Shaping a minibinder against a TPA1/OFD1 domain protein

The target is a prolyl 3,4-dihydroxylase TPA1/OFD1 N-terminal domain-containing protein, or possibly one domain of it: MPTLLTDQFDFAGYESRFTGKGRIRLEGALAAEDALRVHHALEQQTPWELQLVSKTGKPEILSSAELNTLSPDIIQTKLQDAAERAQSGLSYLRLGLDLMEADTIALAPLANLIKSEAFAAFCSQLTGLSGLELMSLSAVCYRNGDFFTQHTDQSARLSFEWNFTQNWRSDWGGQMLFHSPSGDIEGGIMPRVNDLSLFAGDQPRSIASVAPYAGGPRFSITGRFG

The starting design is a 92-residue minibinder: MTVEEFLKELAERFGYYPKGFFFPAVSDEEFFSEQLKFFKDFAEENPDSEEVKKLAEELKEGYLNSLRVNLILGFITEEQYERLKKKVEEAF

This is the structural model for those sequences.
Amino acid sequence: MPTLLTDQFDFAGYESRFTGKGRIRLEGALAAEDALRVHHALEQQTPWELQLVSKTGKPEILSSAELNTLSPDIIQTKLQDAAERAQSGLSYLRLGLDLMEADTIALAPLANLIKSEAFAAFCSQLTGLSGLELMSLSAVCYRNGDFFTQHTDQSARLSFEWNFTQNWRSDWGGQMLFHSPSGDIEGGIMPRVNDLSLFAGDQPRSIASVAPYAGGPRFSITGRFG
Amino acid sequence: MTVEEFLKELAERFGYYPKGFFFPAVSDEEFFSEQLKFFKDFAEENPDSEEVKKLAEELKEGYLNSLRVNLILGFITEEQYERLKKKVEEAF
């Protein structure tokens, strides 16, 4: 079981910031060696599925098995359709894996920690929100050119992203961007290993496209509490 | 070591996925080679087992599929794909 390091955090300070801004960011909530094991599991031991918005606007998931059987031309057309849809609305292109029903052995220890009462209590103490129940949990990867346009988690009281990306440079794109009602960027967080961001579900956000020159993928674990 | 014990150890040490999809340590070719060696050692200890021969065919297919998917997803280059594919074909 990975170790959640709670003693270092000023919970009153974080609760105040969450109440005021609707978002907070914690560094070092896992032991460093546990965070590196999660990075390795995401990088090397995750059966990634391709997630995109189809030409007709519907979410689509292509499993590893489907990717192995589909022609490259069909896959390329689906990628192009998702990118074209981003011109006018909600769209995304990324890799993912649903961890609520996870049967990956490498990620199960972290998934079980996040599903635990201890993690829910930790999030409650940081935010002042009570009665948090985990609704979704996913592993997520953004490769060069991948993106998620502006959206909210409308049904979530609290959302989070635990980043497990190593050696990111701030000019490689892939930031989690928070948007004002006018569309201005109010804040951005570049990927950093073992950074845990907690934010209200109604916070409009995007994942900026990963630059073509980024030196590797962006890895995270994301989830939503009701 | 039984096939069941081998698969459990493969999962715990290398992250073998039970749905028959095995994702290799493709950016860490040494880690990938270690898991192929782990199977080779197991097979050498069980040279006449029909169960292990059947497992070998399933694992070979799983590894080759994983390499193709990792190439499609851009986690490995075509040069890495061909090199690792040869290792799989030699191991099984």

The site has two main parts. The binder's first helix and the following loop lie along target residues Gln44 to Pro47 and Asp103 to Ile105. Its third helix meets target Ser64, Leu67 and Asn68, while binder Phe75 reaches a hydrophobic patch around target Trp48 and Leu95.

All structures and effects on binding here are computed, not measured. Each variant is made from the running best and compared with it. Residues belong to the binder unless marked as the target's.

What does p.Ala25Gly/p.Ile72Arg do to the starting design? It is predicted to be damaging, so the start remains the running best. Loop residue Ala25 rests against target Gln44, and Ile72 in the third helix grazes target Leu67 and Ile75. The variant cannot be placed reliably. A looser loop or a charge beside hydrophobic residues could be responsible.

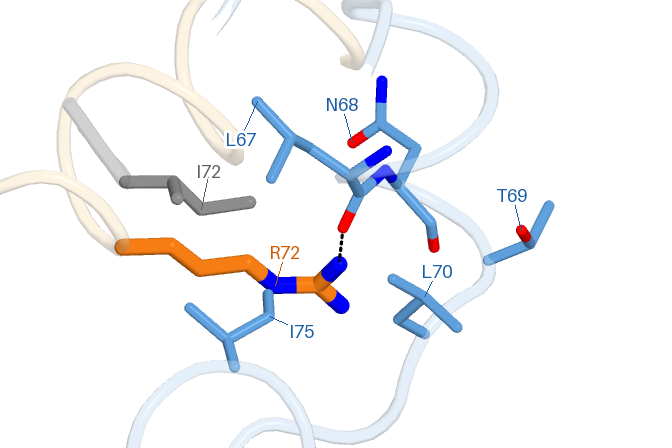
The p.Ile72Arg site, with the old side chain gray, the new one orange and target residues, including Leu67 and Ile75, blue. Only one of the repeated predictions is pictured each time, with dashes for its possible hydrogen bonds; the text counts only contacts that most of the models share.

How does p.Phe14Gln/p.Ala25Leu fare? The pair is predicted to be beneficial and becomes the running best. Position 25 trades target Gln44 for target Trp48, whose ring plausibly suits the longer hydrophobic side chain. In the first helix, a backbone hydrogen bond to target Gln45 passes from position 14 to Arg13, and Gly15 gains backbone bonds with target Ile105 and Ala106. Some packing is lost, including Ala11 against target Ile105. Neither mutation can be credited alone.

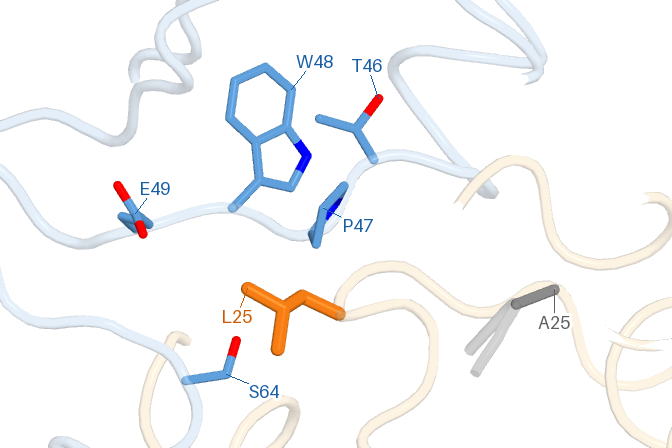
The p.Ala25Leu site, with the binders overlaid, near target Thr46, Pro47 and Trp48.

What follows from the loop mutations p.Pro24Phe/p.Ser27Thr? They are predicted to be advantageous, and both are carried forward. Ser27 only skims target Glu43, whereas threonine, which keeps the hydroxyl and adds a methyl, both hydrogen-bonds and packs with it. Phe24 brushes target Gln44 and Thr46, where proline had no steady partner. Tyr16 and Phe23 gain packing as Val69 and Leu73 lose some, so the benefit may involve a reseated loop.

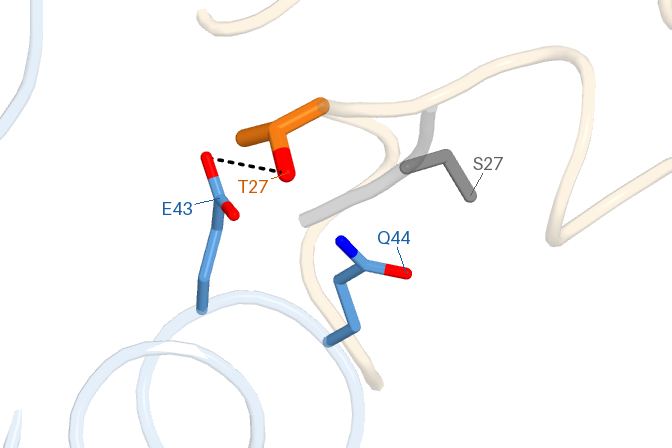
The p.Ser27Thr site, with the binders overlaid, beside target Glu43 and Gln44.

What about p.Thr27Lys/p.Phe75Trp? This variant is predicted to be deleterious and is dropped. Lysine still lies against target Glu43 but loses the hydrogen bond, despite its complementary charge. Tryptophan meets target Leu95 and Arg143 just as phenylalanine does. The cost may lie in the loop, where Phe23 also leaves target Trp48 and Ser64, and Leu25 leaves target Phe219.

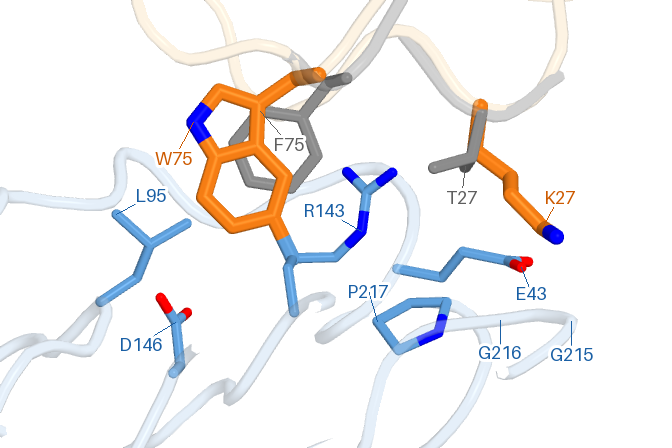
The p.Thr27Lys/p.Phe75Trp sites with target Glu43, Leu95, Arg143 and Pro217.

How does p.Leu25Glu/p.Phe75Arg compare? It is predicted to be severely damaging, leaving the running best unchanged. Leu25 covers target Trp48 and Phe219, and Phe75 lies against target Leu95 and Arg143. With both replaced, no dependable binding arrangement emerges. Charged groups are costly to remove from water, which probably makes them poor partners for this largely nonpolar surface.

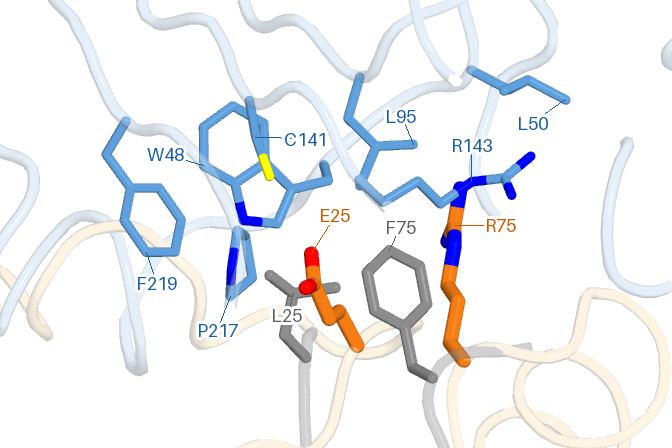
The p.Leu25Glu/p.Phe75Arg sites, overlaid on the earlier pose, with target Trp48, Leu95 and Phe219.

What is the effect of p.Arg13Asn/p.Asn65His? The combination is predicted to be strongly deleterious and is set aside. Position 13 loses its backbone hydrogen bond to target Gln45. In the third helix, His65 keeps asparagine's packing with target Asn68 and bonds to the backbone of target Leu67 and Asn68, but Arg68 loses its bond to the backbone of target Leu70. The losses may outweigh what histidine adds.

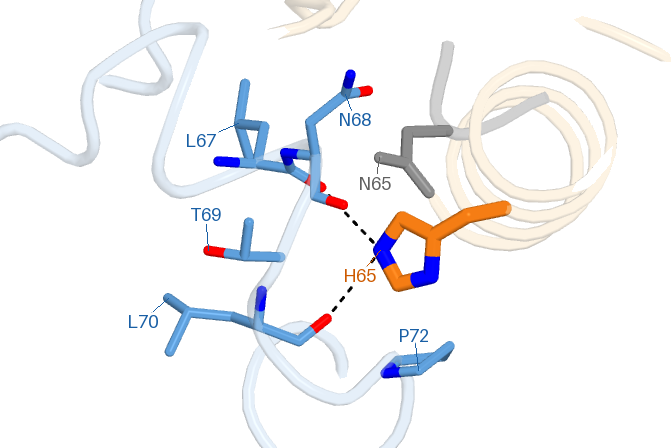
The p.Asn65His site beside target Leu67, Asn68 and Leu70.

Where does p.Phe21Gly/p.Gln35Glu lead? It is predicted to be damaging and is not kept. Loop residue Phe21 lies across target Ser64 and Asn68 and makes a backbone hydrogen bond to the serine, while glycine hardly reaches that helix. Position 35, in the second helix, has no steady target contact either way. Losing the ring is the likelier cause, though the pair does not isolate it.

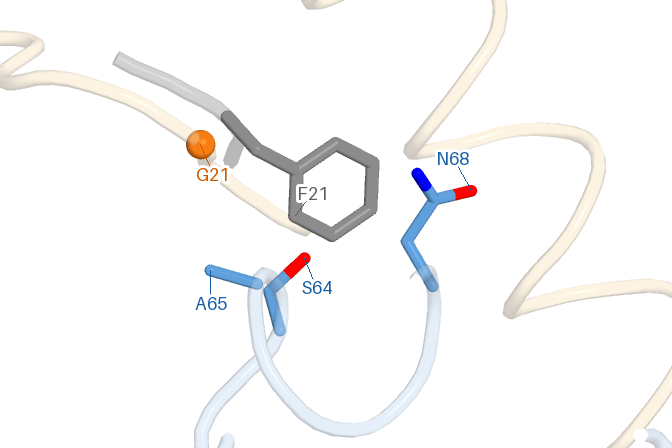
The p.Phe21Gly site with target Ser64, Ala65 and Asn68.

What happens with p.Val69Ile/p.Ile72Val in the third helix? These mutations are predicted to be deleterious together, and the running best stands. Ile69 retains target Leu67 and adds target Asn68. Val72 preserves both the packing with target Pro72 and Ile75 and the backbone bond to target Gln76. The contacts do not explain the result.

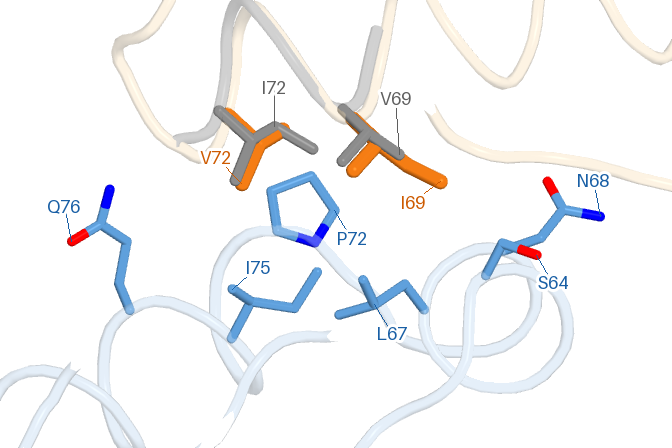
The p.Val69Ile/p.Ile72Val sites among target Leu67, Asn68, Pro72, Ile75 and Gln76.

How does the design respond to p.Tyr16Leu/p.Phe31Ile? The change is predicted to be damaging and is discarded. Tyr16 in the loop spans target Gln45, Thr46 and Pro47, but leucine holds only the proline. Position 31 in the second helix keeps target Gln44. Arg13 and Gly15 lose their backbone bonds to the target, suggesting that the broad tyrosine ring helps seat this segment.

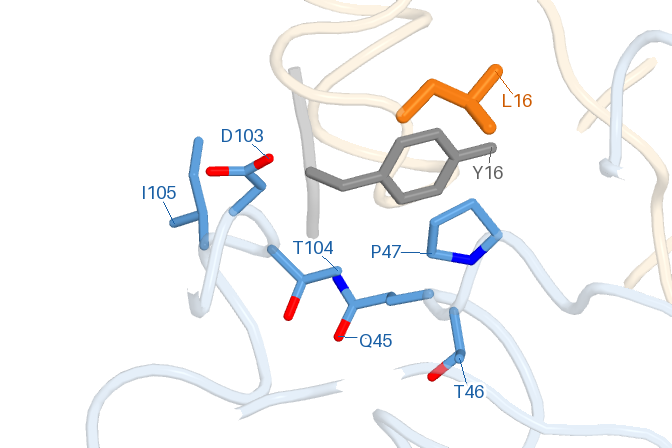
The p.Tyr16Leu site with target Gln45, Thr46, Pro47 and Ile105.

And p.Tyr16Ile/p.Asp28Leu? This pair is predicted to be severely deleterious and goes no further. Isoleucine makes only glancing contacts where tyrosine packs, and loop position 28 stays at the fringe of target Gln44. Farther off, Arg68 loses its bond to target Leu70, and Ile72 parts from target Pro72. An aliphatic side chain again seems a poor substitute at 16, although both tests include a second mutation.

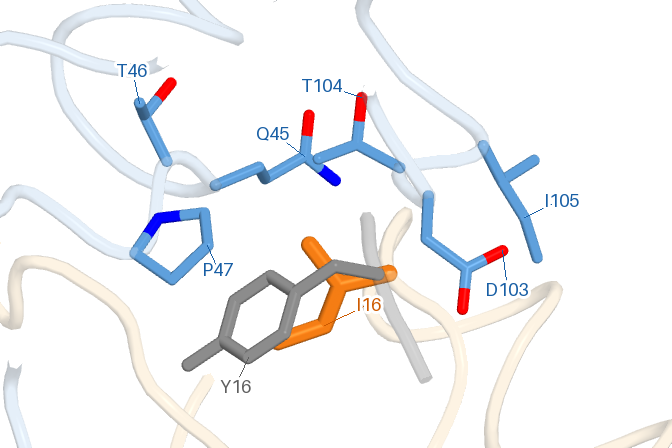
The p.Tyr16Ile site with target Gln45, Pro47, Thr104 and Ile105.

What comes of p.Phe22Ser/p.Phe24Asp? It is predicted to be highly damaging, so both rings stay. Phe22 only brushes target Ser64, and Phe24 target Gln44 and Thr46, yet the variant has no reliable placement. Such light contacts explain little. The mutations may alter the loop's shape, or the new charge may be poorly accommodated.

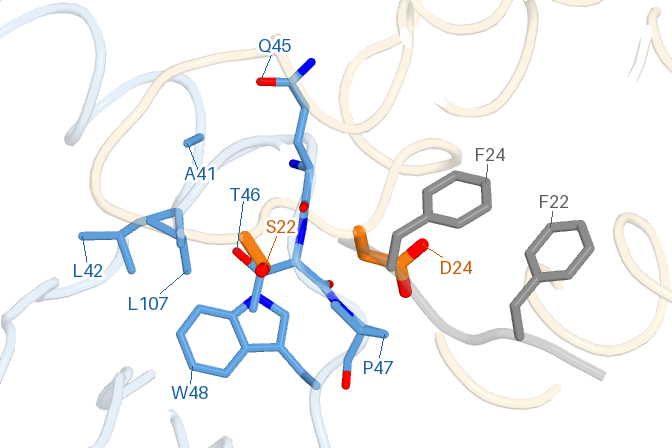
The p.Phe22Ser/p.Phe24Asp sites, overlaid on the earlier pose, near target Gln45 to Trp48.

What does p.Gln14Phe/p.Leu25Ala bring? Restoring these starting residues is predicted to be strongly deleterious, and the running best holds. Position 14 is marginal to the interface either way, but alanine cannot reproduce leucine's packing with target Trp48 and Phe219. Gly15 also loses its bonds with target Ile105 and Ala106. New packing by Phe24 and Phe31 apparently fails to compensate.

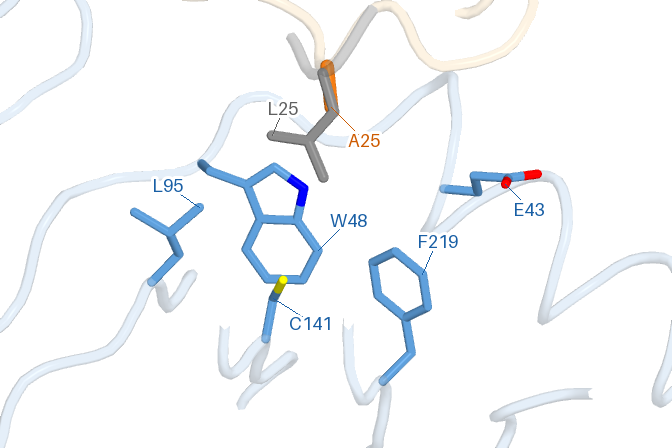
The p.Leu25Ala site with target Glu43, Trp48 and Phe219.

How does p.Phe22Gln fare? It is predicted to be advantageous and joins the running best. Where phenylalanine grazes target Ser64, glutamine settles against target Pro47. Val69 regains target Asn68 and Leu73 regains target Leu67, though Arg68 gives up its bond to target Leu70. This loop position evidently needs no ring, and a flexible polar side chain may let both parts of the interface fit better.

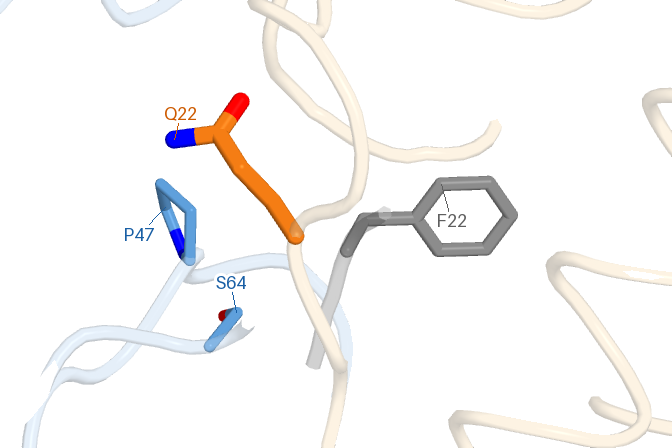
The p.Phe22Gln site with target Pro47 and Ser64.

What does p.Ala11Leu do in the first helix? It is predicted to be severely damaging, so alanine stays. Both side chains make only faint contact with target Ile105. With leucine, however, Gly15 loses its backbone bonds with target Ile105 and Ala106, and Tyr17 comes away from that isoleucine. The added bulk probably displaces the adjoining loop.

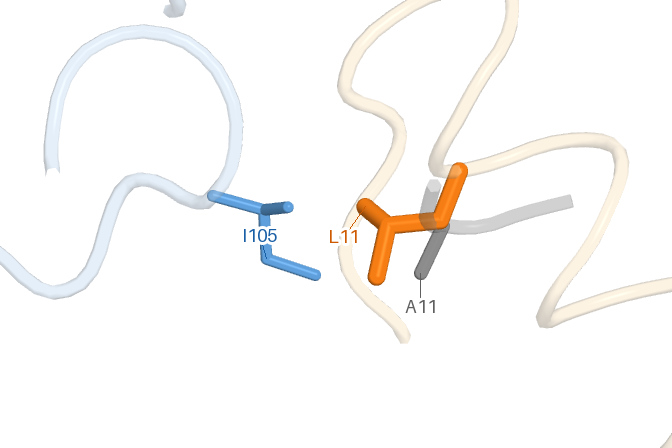
The p.Ala11Leu site beside target Ile105.

What is the result of p.Phe21Lys/p.Leu25Pro? The variant is predicted to be highly deleterious and is dropped. Lys21 makes a backbone bond to target Asn68 but lacks the ring's packing with target Ser64 and Asn68. Pro25 keeps target Trp48 and loses target Phe219. Tyr16, Gln22 and Phe23 also shed contacts, perhaps because proline constrains the loop's backbone.

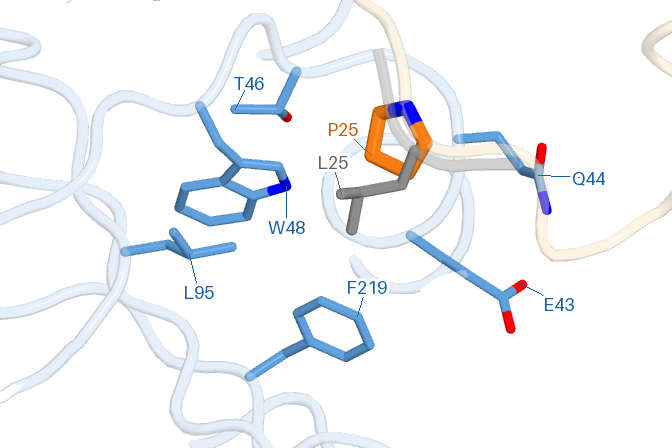
The p.Leu25Pro site with target Trp48, Leu95 and Phe219.

What about p.Phe21Lys alone? It is predicted to be deleterious and is not adopted. Lysine merely skims the target helix that phenylalanine lies against, Gln22 shifts from target Pro47 to target Ser64, and Arg68 and Leu73 lose contacts. A flat ring seems to suit this surface better. The milder penalty here also suggests that Pro25 adds harm in the preceding pair.

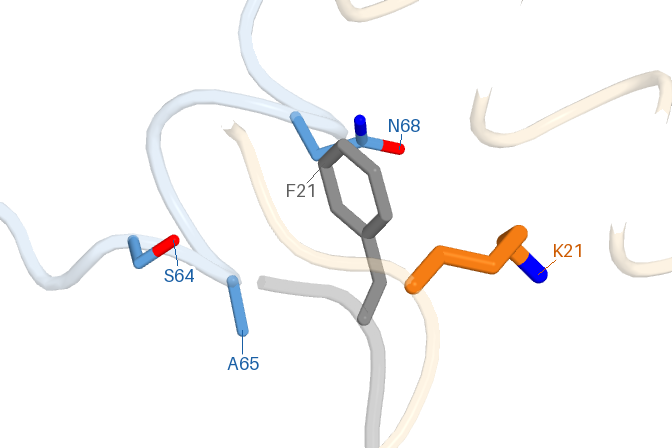
The p.Phe21Lys site with target Ser64, Ala65 and Asn68.

How does p.Phe23Leu/p.Ile72Val turn out? It is predicted to be strongly damaging and is set aside. Leu23 keeps target Trp48 and adds a backbone bond with it, but loses the ring's packing with target Ser64 and Leu67. Val72 retains target Pro72 and Ile75 and gains a backbone bond to target Gln76. Thr27, Val69 and Leu73 all lose contacts, so the added bonds may come at the expense of the wider fit.

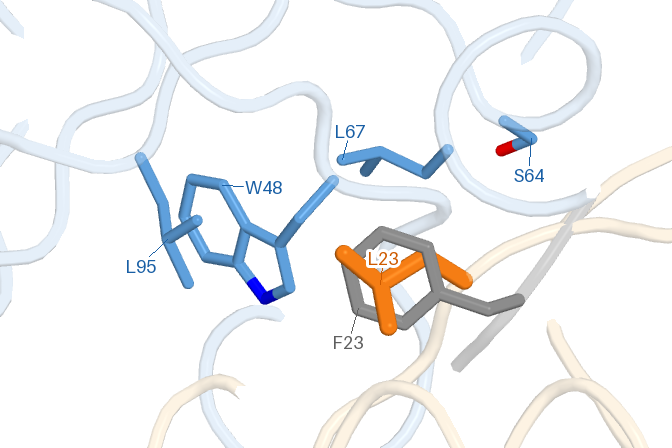
The p.Phe23Leu site among target Trp48, Ser64, Leu67 and Leu95.

What follows from p.Arg13Asn/p.Val69Trp? The pair is predicted to be damaging and is not kept. Asn13 preserves the backbone bond to target Gln45 this time. Trp69 keeps target Leu67, bonds to its backbone and exchanges target Asn68 for target Pro72 and Ile75. Phe23 changes partners, Thr27 loses packing with target Glu43, and Arg68 loses its bond to target Asn68, hinting that the large ring shifts the binder.

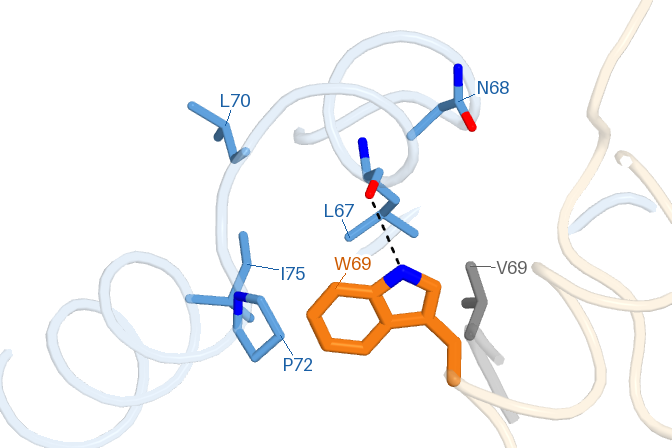
The p.Val69Trp site with target Leu67, Asn68, Pro72 and Ile75.

The best design overall carries p.Phe14Gln/p.Phe22Gln/p.Pro24Phe/p.Ala25Leu/p.Ser27Thr, has a confidently modelled interface and is predicted to be far better than the start: MTVEEFLKELAERQGYYPKGFQFFLVTDEEFFSEQLKFFKDFAEENPDSEEVKKLAEELKEGYLNSLRVNLILGFITEEQYERLKKKVEEAF

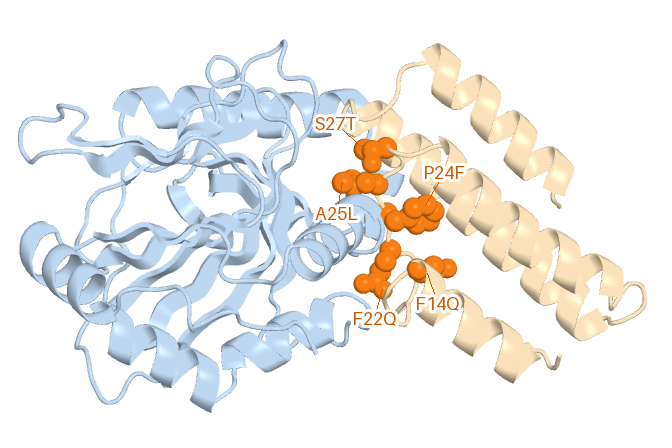
The final complex, with the target pale blue, the binder pale orange and side chains that differ from the start as orange spheres.

For this target, the predictions favor a binder loop that presents hydrophobic side chains at particular points: leucine at 25 against target Trp48 and Phe219, phenylalanine at 23 bridging target Trp48 and Leu67, phenylalanine at 21 across target Ser64 and Asn68, and tyrosine at 16 along target Gln45 to Pro47. Around these, they favor glutamine at 22, threonine at 27 to bond with target Glu43, and a small residue at 11, which appears to let Gly15 pair with the target backbone. Asn65, Val69, Ile72 and Leu73 in the third helix hold the target stretch from Leu67 to Ile75, and Phe75 covers target Leu95.

The predictions disfavor bulk at 11, loss of the rings at 16, 21 or 23, charge at 25 or 75, a tiny residue or proline at 25, and resizing at 69 or 72. Many of these preferences rest on paired mutations, with the clearest evidence at 11, 21 and 22. Overall, they favor side chains that let the loop and third helix sit on the target together over those that add a local contact but unsettle the rest.